# Recognizing a mixed polar and hydrophobic surface on a DUF3828 protein

This site on a DUF3828 domain-containing protein from Enterobacteriaceae asks a binder to match several kinds of chemistry at once. It presents an acidic loop, a stretch of small residues with accessible backbone groups, and a hydrophobic patch with charged residues nearby. A binder must cover the nonpolar surface while offering partners to the polar groups from which it displaces water.

Target sequence: MSFNRHVLAVLLSFGPLFAHADLNLTVSDEQQINVLVDRWNNVLNRVQGAQPQSLYADQVDWFGKVLPAQQVIASDREFLAKNKDYRQSIVSTLNIQPTGENDDRVLVRFVKRAGVDTDNEKNYPAELQLQKKAAGWRIVSETDAITRRNQHKNDETGVAKGKFDGTHISYAWMSDANPRTGSACTPDSDCDCTLWNSDPHIKPVNISQCLAGAIETLAGLDDSGRDRAVVFPEWWTSAMRVVYVYDIQQNQWIKTLPGFSMNINLQETATAADLVKRDPQQPGHVNVTQAIYDEVKEEPATQVINQTLLTLK

Starting binder, a 68-residue miniprotein with three helices: RRLSRDDQEELENLLMELAFFLAAMRARASGSSSSSDVFRFYASLSDPEAERFLRALMRRIRRILARA

The predicted pose of the binder on its target:
């Protein structure tokens, strides 16, 4: 007991010596950001009188290409003219994270539901980057998760589909990190991802030590009917990935196993189904193949452990 | 004054990765070939990349301990 207090006191002494710059938005800034995002959505939904001229900064990183605002506006108008039945809606809460050294830049993540007709609407994890200018907040970047994965030559959608609550099909995805020093997470950044669900009533959860990552649906781990979302966070210089397994219980994401490690040298091609397997002898149990540190050999190894899936009562 | 279960899991994973990193750096310094496959990723890091990795890892550990 007293040993822990001395250790904490020493660590806290070193911690406070770093000026921890928490970038906090004012209530007025948060209100202005919500208004800007609503205006952006109204323009793309053909709301009469919605004007695009004050949405964008002079230069915009628009789906991975830097364009002047006027070209972005023209592209939006051309798209809407060609797709007269196009609709979009924001179906999640907005996740607003500061990204600069000052309180003048934010990354906004959400799900948009969009389609060129009502029979083909899909959920798209989307992001806007906003910057505070003299005349107010402006969009400086617009993209979505599918476009970003294609630009990184990842052919996977990055969206898992399943009955995570055991009954309703929904979509789960991870948004990339929100680096405080810019639009991309760097080796020196504190980087967290966010796990989202297409159901707006499901609160998103934070995934630590995450630049980006894969997500897979894993079915059949027990008799509950719940599919699991298995997330594989990446950290640019790590040979380890901490794997998390989630489902939805009581209308929220629940981490159903303790986080476990995967080693990219030993388990390079492992899928969720390779790492987590139903135990046929014990209902509600799984066998997990995890990476460990072998202290005798001083090197990574793998082991199989038996774990109980968490079920809330 | 105890860490939450989630914080304990995160800390254990970070400490395991620190152990892998330190073992890889020792293996690189000694030229051991028997360990190269299990440390392939860390063995490929430049010194600046390794320093940045260690700095980021220690920062994360300190942040968790500050929540205790």
């Amino acid at each position: 007991m007293s040993f822990n207090r001395h250790v904490l006191a020493v660590l806290l002494s070193f911690g406070p010596l770093f000026a921890h710059a928490d970038l906090n938005l004012t209530v007025s800034d948060e209100q202005q950001i919500n208004v800007l995002v609503d205006r952006w959505n109204n323009v793309l939904n053909r709301v009469q009188g919605a004007q695009p001229q004050s949405l964008y900064a002079d230069q915009v990183d628009w789906f991975g290409k830097v364009l002047p605002a006027q070209q972005v506006i023209a592209s939006d108008r051309e798209f809407l003219a060609k797709n007269k039945d196009y609709r979009q809606s924001i179906v999640s809460t907005l996740n607003i994270q500061p990204t600069g050294e000052n309180d003048d830049r934010v990354l906004v993540r959400f799900v948009k539901r969009a389609g060129v007709d009502t029979d083909n609407e899909k959920n798209y994890p989307a992001e806007l980057q906003l910057q505070k200018k003299a005349a107010g907040w402006r969009i400086v970047s617009e993209t979505d998760a599918i476009t970003r994965r294609n630009q990184h030559k990842n052919d996977e959608t990055g969206v898992a589909k399943g009955k995570f609550d055991g009954t309703h099909i929904s979509y789960a995805w991870m948004s990339d990190a929100n680096p405080r020093t810019g639009s991309a997470c760097t080796p020196d950044s504190d980087c967290d991802c966010t796990l989202w669900n297409s159901d707006p009533h499901i609160k998103p959860v934070n995934i630590s030590q995450c630049l980006a990552g894969a997500i897979e649906t894993l079915a059949g781990l027990d008799d509950s009917g719940r599919d699991r979302a298995v997330v594989f966070p990446e950290w640019w210089t790590s040979a380890m990935r901490v794997v998390y397994v989630y489902d939805i219980q009581q209308n929220q994401w629940i981490k159903t196993l303790p986080g476990f490690s995967m080693n990219i040298n030993l388990q390079e091609t492992a899928t969720a189904a390779d790492l987590v397997k139903r135990d046929p002898q014990q209902p509600g149990h799984v066998n997990v193949t995890q990476a460990i540190y072998d202290e005798v050999k001083e090197e990574p190894a793998t082991q199989v452990i038996n774990q109980t899936l968490l079920t809330l009562k | 004054r105890r860490l939450s279960r989630d914080d304990q899991e995160e800390l254990e994973n970070l400490l395991m990765e620190l152990a892998f990193f330190l073992a890889a750096m020792r293996a690189r310094a000694s030229g051991s070939s028997s360990s190269s496959d299990v440390f392939r990723f860390y063995a490929s890091l430049s010194d600046p990349e390794a320093e940045r990795f260690l700095r980021a890892l220690m920062r994360r550990i300190r942040r968790i301990l500050a929540r205790a």

At the start, helix 1 runs from target K255 across the hydrophobic patch of M240, I292 and Y293. Helix 2 lies against target A239, N265 and P300, and helix 3 faces the acidic loop carrying D188, D190 and D192. Throughout, residues numbered up to 68 are the binder's, and higher numbers are the target's.

All complexes here are computed models, and the binding outcomes are predictions drawn from them, not measurements. Each step alters the working design, the best so far, and is compared with it.

## Step 1: A19W

A19W, in helix 1, is predicted to be deleterious and is dropped. Alanine rests against target Y293, whereas the tryptophan variant cannot be placed reliably on the target. The indole ring is plausibly too bulky for a spot where the helix approaches the tyrosine closely.

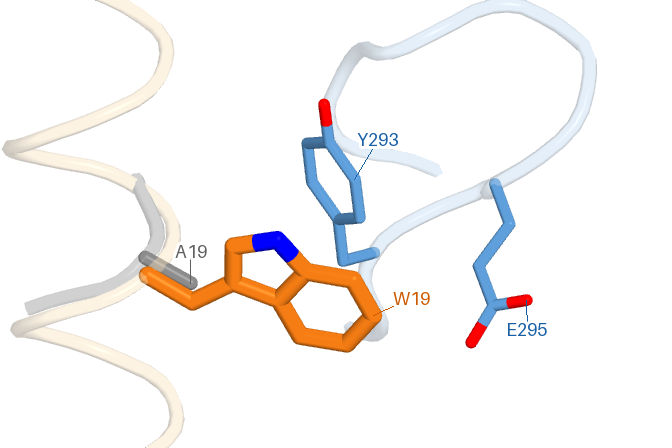
A19W near target Y293 and E295, with the old side chain gray, the new one orange and target residues blue. Each close-up shows one of several predicted models, with close polar atoms joined by dashes; a bond that most other predictions lack is treated as absent in the text.

## Step 2: D37P, R40Q and F41Y

Together, the helix 2 changes D37P, R40Q and F41Y score below the working design, which stands. Beforehand, D37 grazes target N265, R40 forms a salt bridge with E268, and F41 lies against T237, S238, A239 and I264. The variant has no dependable modeled arrangement. Losing the charge pair or crowding in a tyrosine hydroxyl could be costly, but the effects cannot be separated.

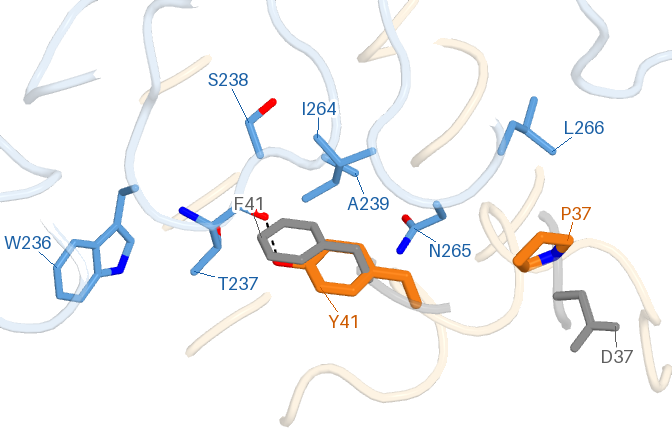
F41Y and D37P among target T237, S238, A239, I264 and N265.

## Step 3: L14A

L14A, in helix 1, is predicted to be neutral. Leucine touches target Q209, while the shorter alanine makes no consistent contact. This meeting of a hydrocarbon with a polar residue apparently contributes little. The working design keeps leucine.

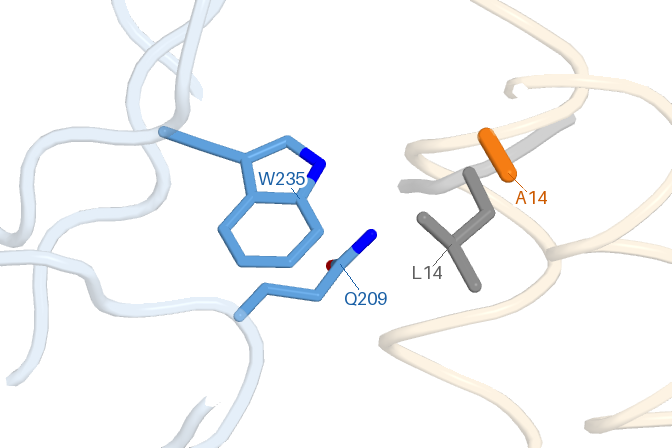
L14A beside target Q209 and W235.

## Step 4: Y42I

Predicted affinity is lower with Y42I in helix 2, so tyrosine stays. Y42 both presses against target A239 and hydrogen-bonds to its backbone. The model finds no convincing complex for the variant, perhaps because isoleucine has neither the ring's reach nor a hydroxyl to offer.

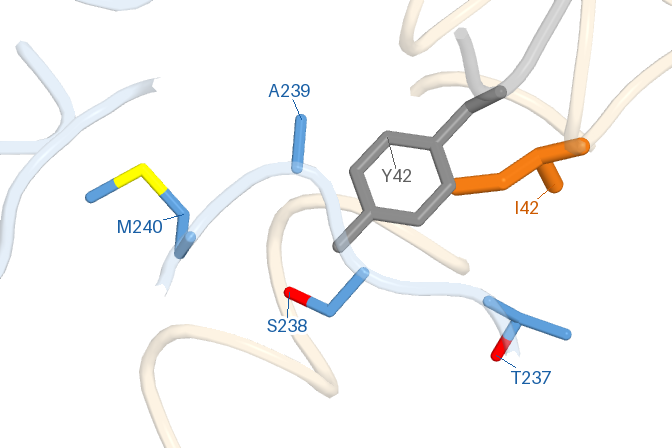
Y42I beside target T237, S238, A239 and M240.

## Step 5: V38T

V38T, in helix 2, makes the design less likely to bind, by the model, and is set aside. Valine nestles against target L266, E299 and P300, with its backbone hydrogen-bonded to N265. Threonine has a similar shape but trades a methyl for a hydroxyl. The variant's placement is uncertain; in these surroundings, the hydroxyl may lose water without finding a partner.

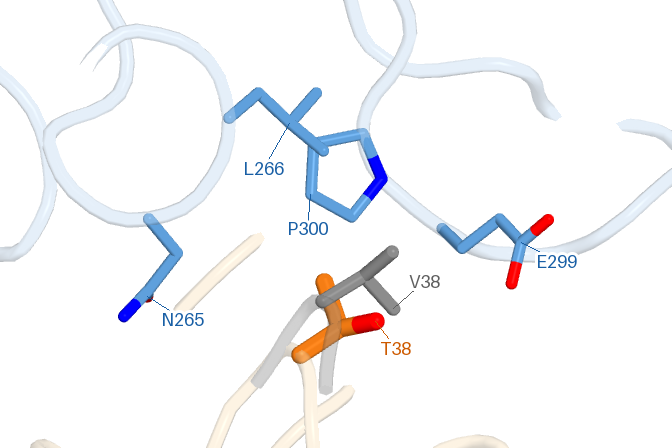
V38T near target N265, L266, E299 and P300.

## Step 6: V38T, F41H and A56N

The combination of V38T and F41H in helix 2 with A56N in helix 3 scores above the working design and replaces it. T38 retains only valine's contact with target P300. H41 gives up phenylalanine's broad packing and backbone bond to N265, but stays against T237 and hydrogen-bonds to its backbone. Where alanine only brushes target P187, N56 bonds to that residue's backbone and to W235, as suits an amide that can both donate and accept.

Elsewhere, E10 and R60 gain hydrogen bonds to target Q209, R63 pairs with D192, and A23 leaves Y293. The new polar contacts may outweigh the lost packing. Since V38T alone is unfavorable, the gain seems to need at least one of its companions.

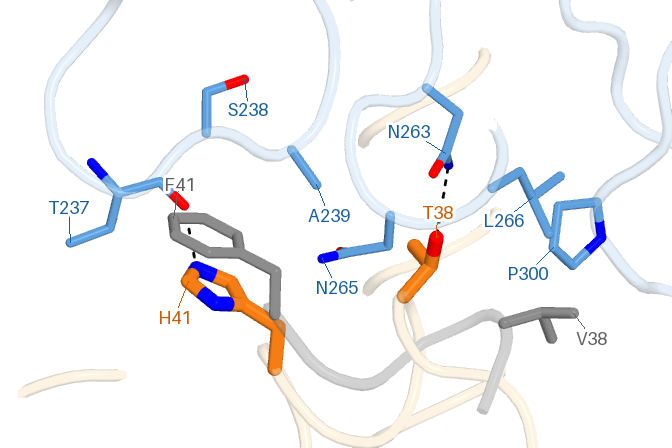
F41H and V38T with target T237, A239, N265 and P300.

## Step 7: R59K

R59K, in helix 3, scores far below the working design and is discarded. Arginine hydrogen-bonds to the backbone of target D188, while the lysine variant yields no trustworthy complex. Both residues are positive, so the result suggests that arginine's reach and flat hydrogen-bonding group matter beyond charge.

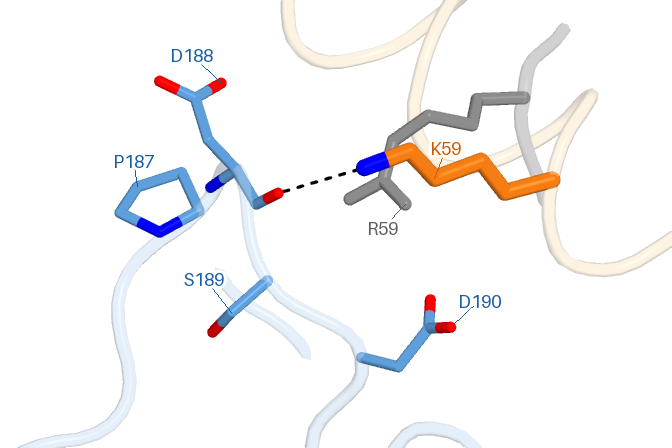
R59K beside target P187, D188, S189 and D190.

## Step 8: R60I

At the next position, R60I is predicted to be strongly deleterious, and arginine is retained. R60 hydrogen-bonds to target Q209 and lies along both Q209 and W235. With isoleucine, the binder has no well-defined placement. A short, branched hydrocarbon probably cannot replace a long chain with a polar tip.

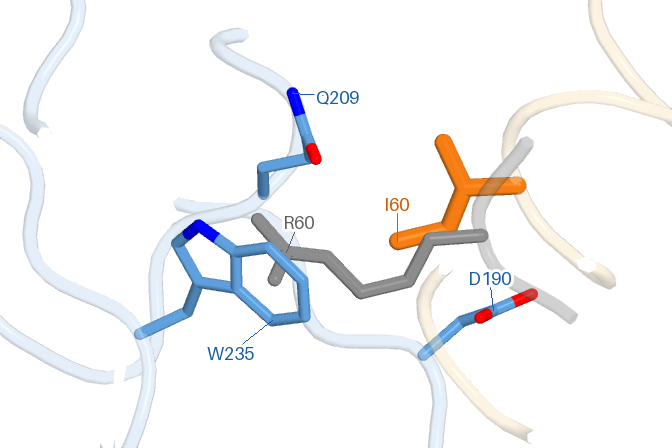
R60I near target D190, Q209 and W235.

## Step 9: D6E, R52I and R60Q

Predicted affinity is much lower when D6E in helix 1 joins R52I and R60Q in helix 3, and none is kept. In the working design, D6 pairs with target K255, R52 pairs with D188, and R60 engages Q209 and W235. The variant's contacts cannot be read with confidence. Removing positive charges near an acidic loop is a plausible cause, though the longer acid at position 6 may contribute.

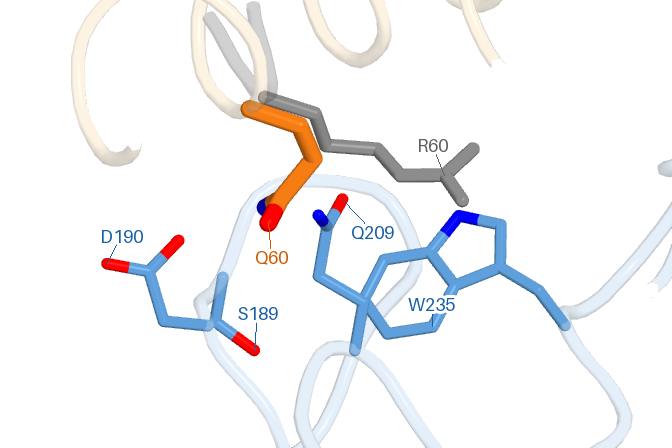
R60Q, with the variant laid onto the earlier design's pose, near target D190, Q209 and W235.

## Step 10: F20I

F20I, in helix 1, is predicted to be beneficial and enters the working design. Phenylalanine contacts target M240, Y293 and P300; isoleucine keeps M240 and Y293. The contacts alone do not explain the gain, although a smaller hydrophobic side chain might let the helix settle more comfortably.

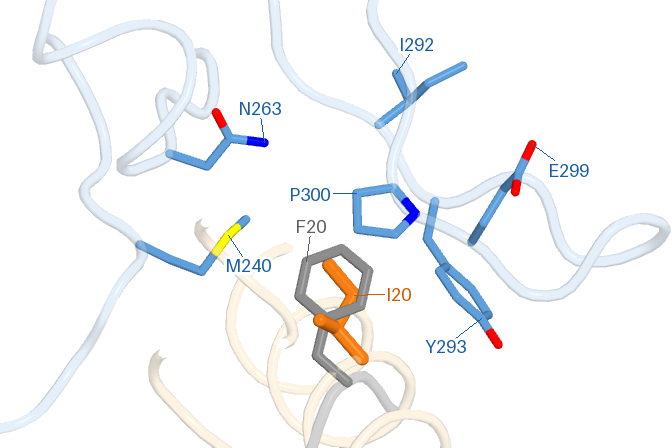
F20I among target M240, I292, Y293 and P300.

## Step 11: S36D

S36D, in the loop before helix 2, scores below the working design and is not adopted. Serine scarcely reaches target P300, while aspartate sits against it. The closer contact may be unfavorable because a proline ring offers a carboxylate neither a countercharge nor a hydrogen-bond donor.

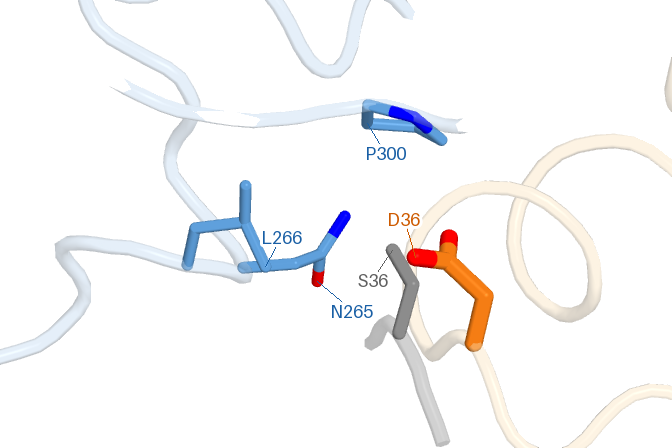
S36D near target N265, L266 and P300.

## Step 12: N13H, A19T and F53H

N13H and A19T in helix 1, with F53H in helix 3, leave predicted affinity about the same. H13 preserves asparagine's contact with target V242 and its hydrogen bond to S261, and T19 stays against Y293. H53 draws closer to target T237 and S238 than phenylalanine does and hydrogen-bonds to T237. R55 gains a salt bridge with target D188, while M16 loses Y293. The added polar contacts bring no net advantage, and the working design is unchanged.

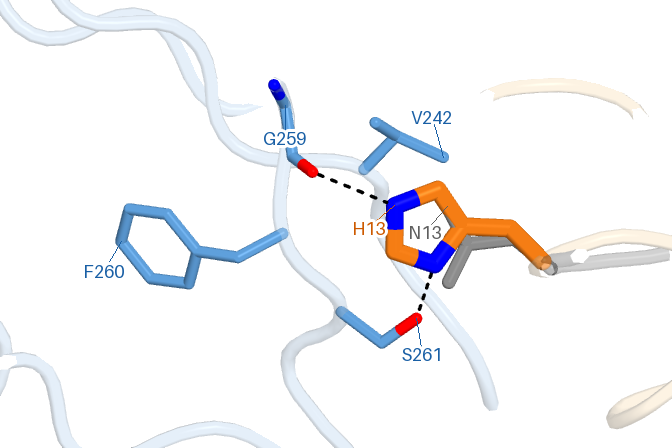
N13H beside target V242, G259, F260 and S261.

## Step 13: N13H

On its own, N13H scores level with the working design and is not carried forward. The ring keeps the hydrogen bond to target S261 and spreads beyond V242 onto M240 and R241, while R59 gains packing against D188. The cost of shedding water may offset the broader contact.

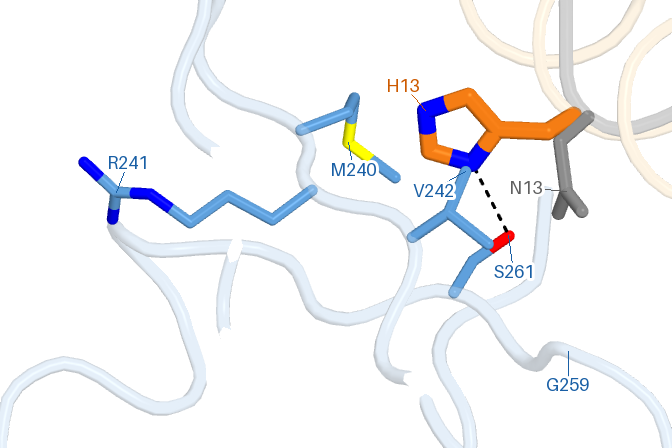
N13H with target M240, R241, V242 and S261.

## Step 14: H41V

By the model, H41V in helix 2 makes binding less likely, so histidine remains. H41 bonds to the backbone of target T237 and touches A239; valine meets N265 instead. Packing of M16 against target Y293 and of N56 against W235 is also lost. Valine may simply be too short to fill the place that a ring occupies beside T237 and A239.

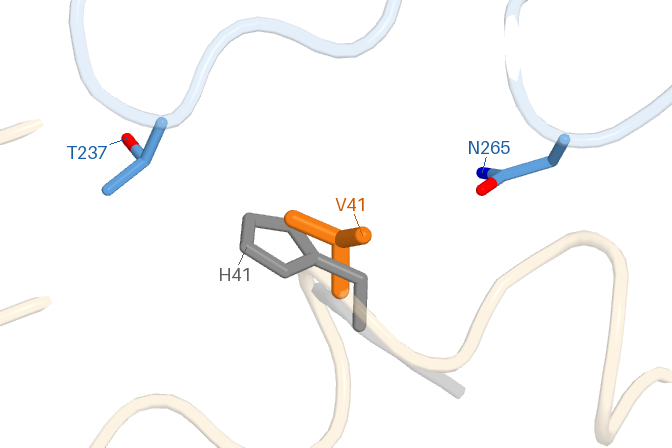
H41V, with the old binder laid onto the new pose, near target T237 and N265.

## Step 15: M16I, A19R and T38D

M16I and A19R in helix 1, combined with T38D in helix 2, lower predicted affinity sharply and are rejected. Beforehand, M16 spans target M240, I292 and Y293, A19 meets Y293, and T38 meets P300. No reliable complex emerges afterward. Placing charges against largely nonpolar surfaces could be responsible, as could exchanging flexible methionine for a branched residue.

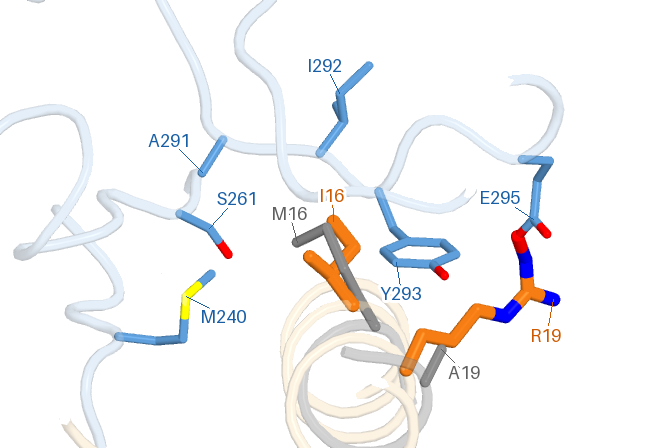
M16I and A19R near target M240, I292, Y293 and E295.

## Step 16: N13H, D37P and F39L

Predicted affinity is higher with N13H in helix 1 plus D37P and F39L in helix 2, and all three join the working design. H13 again covers target M240, R241, V242 and S261. P37 rests against target I264 and N265, where aspartate only skims N265. L39 reaches E299 as well as phenylalanine's partner, P300.

Proline often suits the start of a helix and may steady this one. Because N13H alone is neutral, the gain probably involves the helix 2 changes, but neither is isolated, and D37P also appears in the unfavorable step 2.

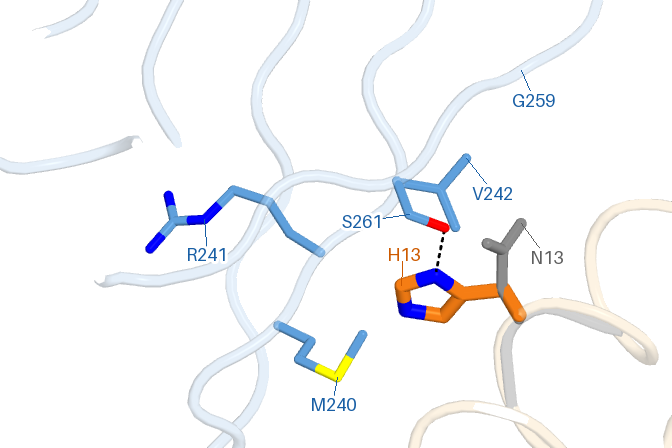
N13H against target M240, R241, V242, G259 and S261.

## Step 17: A19T, H41Y and L54H

A19T, H41Y and L54H, one in each helix, are jointly predicted to be neutral, and the working design stands. T19 keeps alanine's contact with target Y293. Y41, like histidine, bonds to the T237 backbone and touches A239, suggesting that either polar ring can serve. Position 54 makes no lasting target contact with either side chain. R26 loses its salt bridge to target E298 without an evident net penalty.

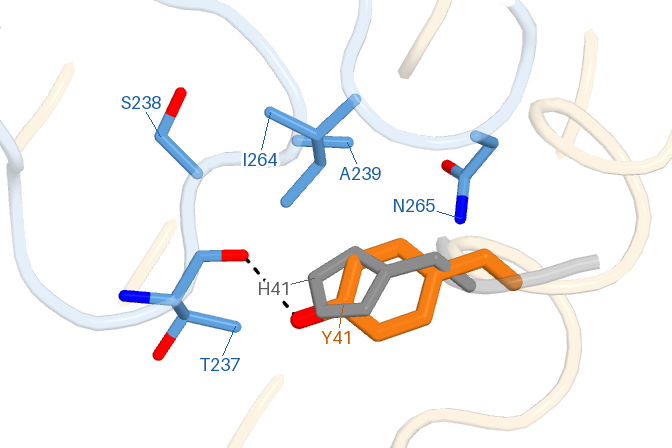
H41Y among target T237, S238, A239, I264 and N265.

## The resulting design

The best design is that of step 16, which scores far above the start and has a confidently predicted interface. It carries N13H, F20I, D37P, V38T, F39L, F41H and A56N.

Final sequence: RRLSRDDQEELEHLLMELAIFLAAMRARASGSSSSSPTLRHYASLSDPEAERFLRNLMRRIRRILARA

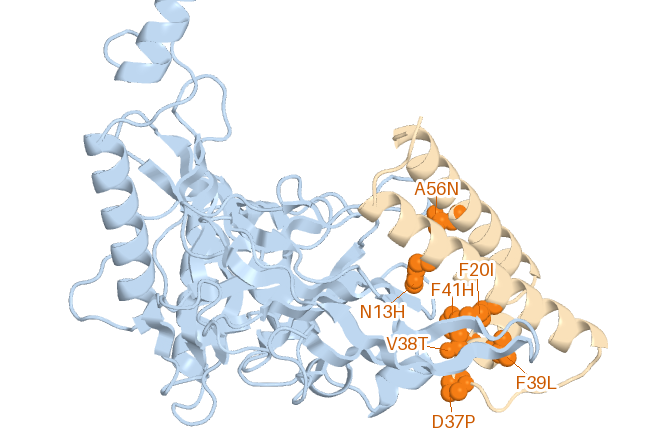
The whole final complex, with the target pale blue, the binder pale orange and side chains that differ from the start as orange spheres.

## What this target wants from a binder

On helix 1, the predictions favor modestly sized hydrophobic residues over target M240 and Y293: M16, I20 and a small residue at 19. Binder D6 and E9 pair with target K255, and position 13 accepts asparagine or histidine as a partner for S261.

On helix 2, they favor rings that can hydrogen-bond to the target backbone: histidine or tyrosine at 41 for T237, and tyrosine at 42 for A239. P37, T38 and L39 cover the surface around target N265 and P300, although their support comes only from combined changes.

On helix 3, they favor arginine at 59 for the acidic loop and at 60 for target Q209 and W235. N56, also introduced in combination, links target P187 and W235.

The predictions argue against replacing those arginines, even with lysine at 59, and against great bulk at 19, short aliphatic residues at 41 or 42, and a carboxylate beside target P300. Added contacts alone do not reliably raise predicted affinity; each side chain has to suit both its target partner and its neighbors in the binder.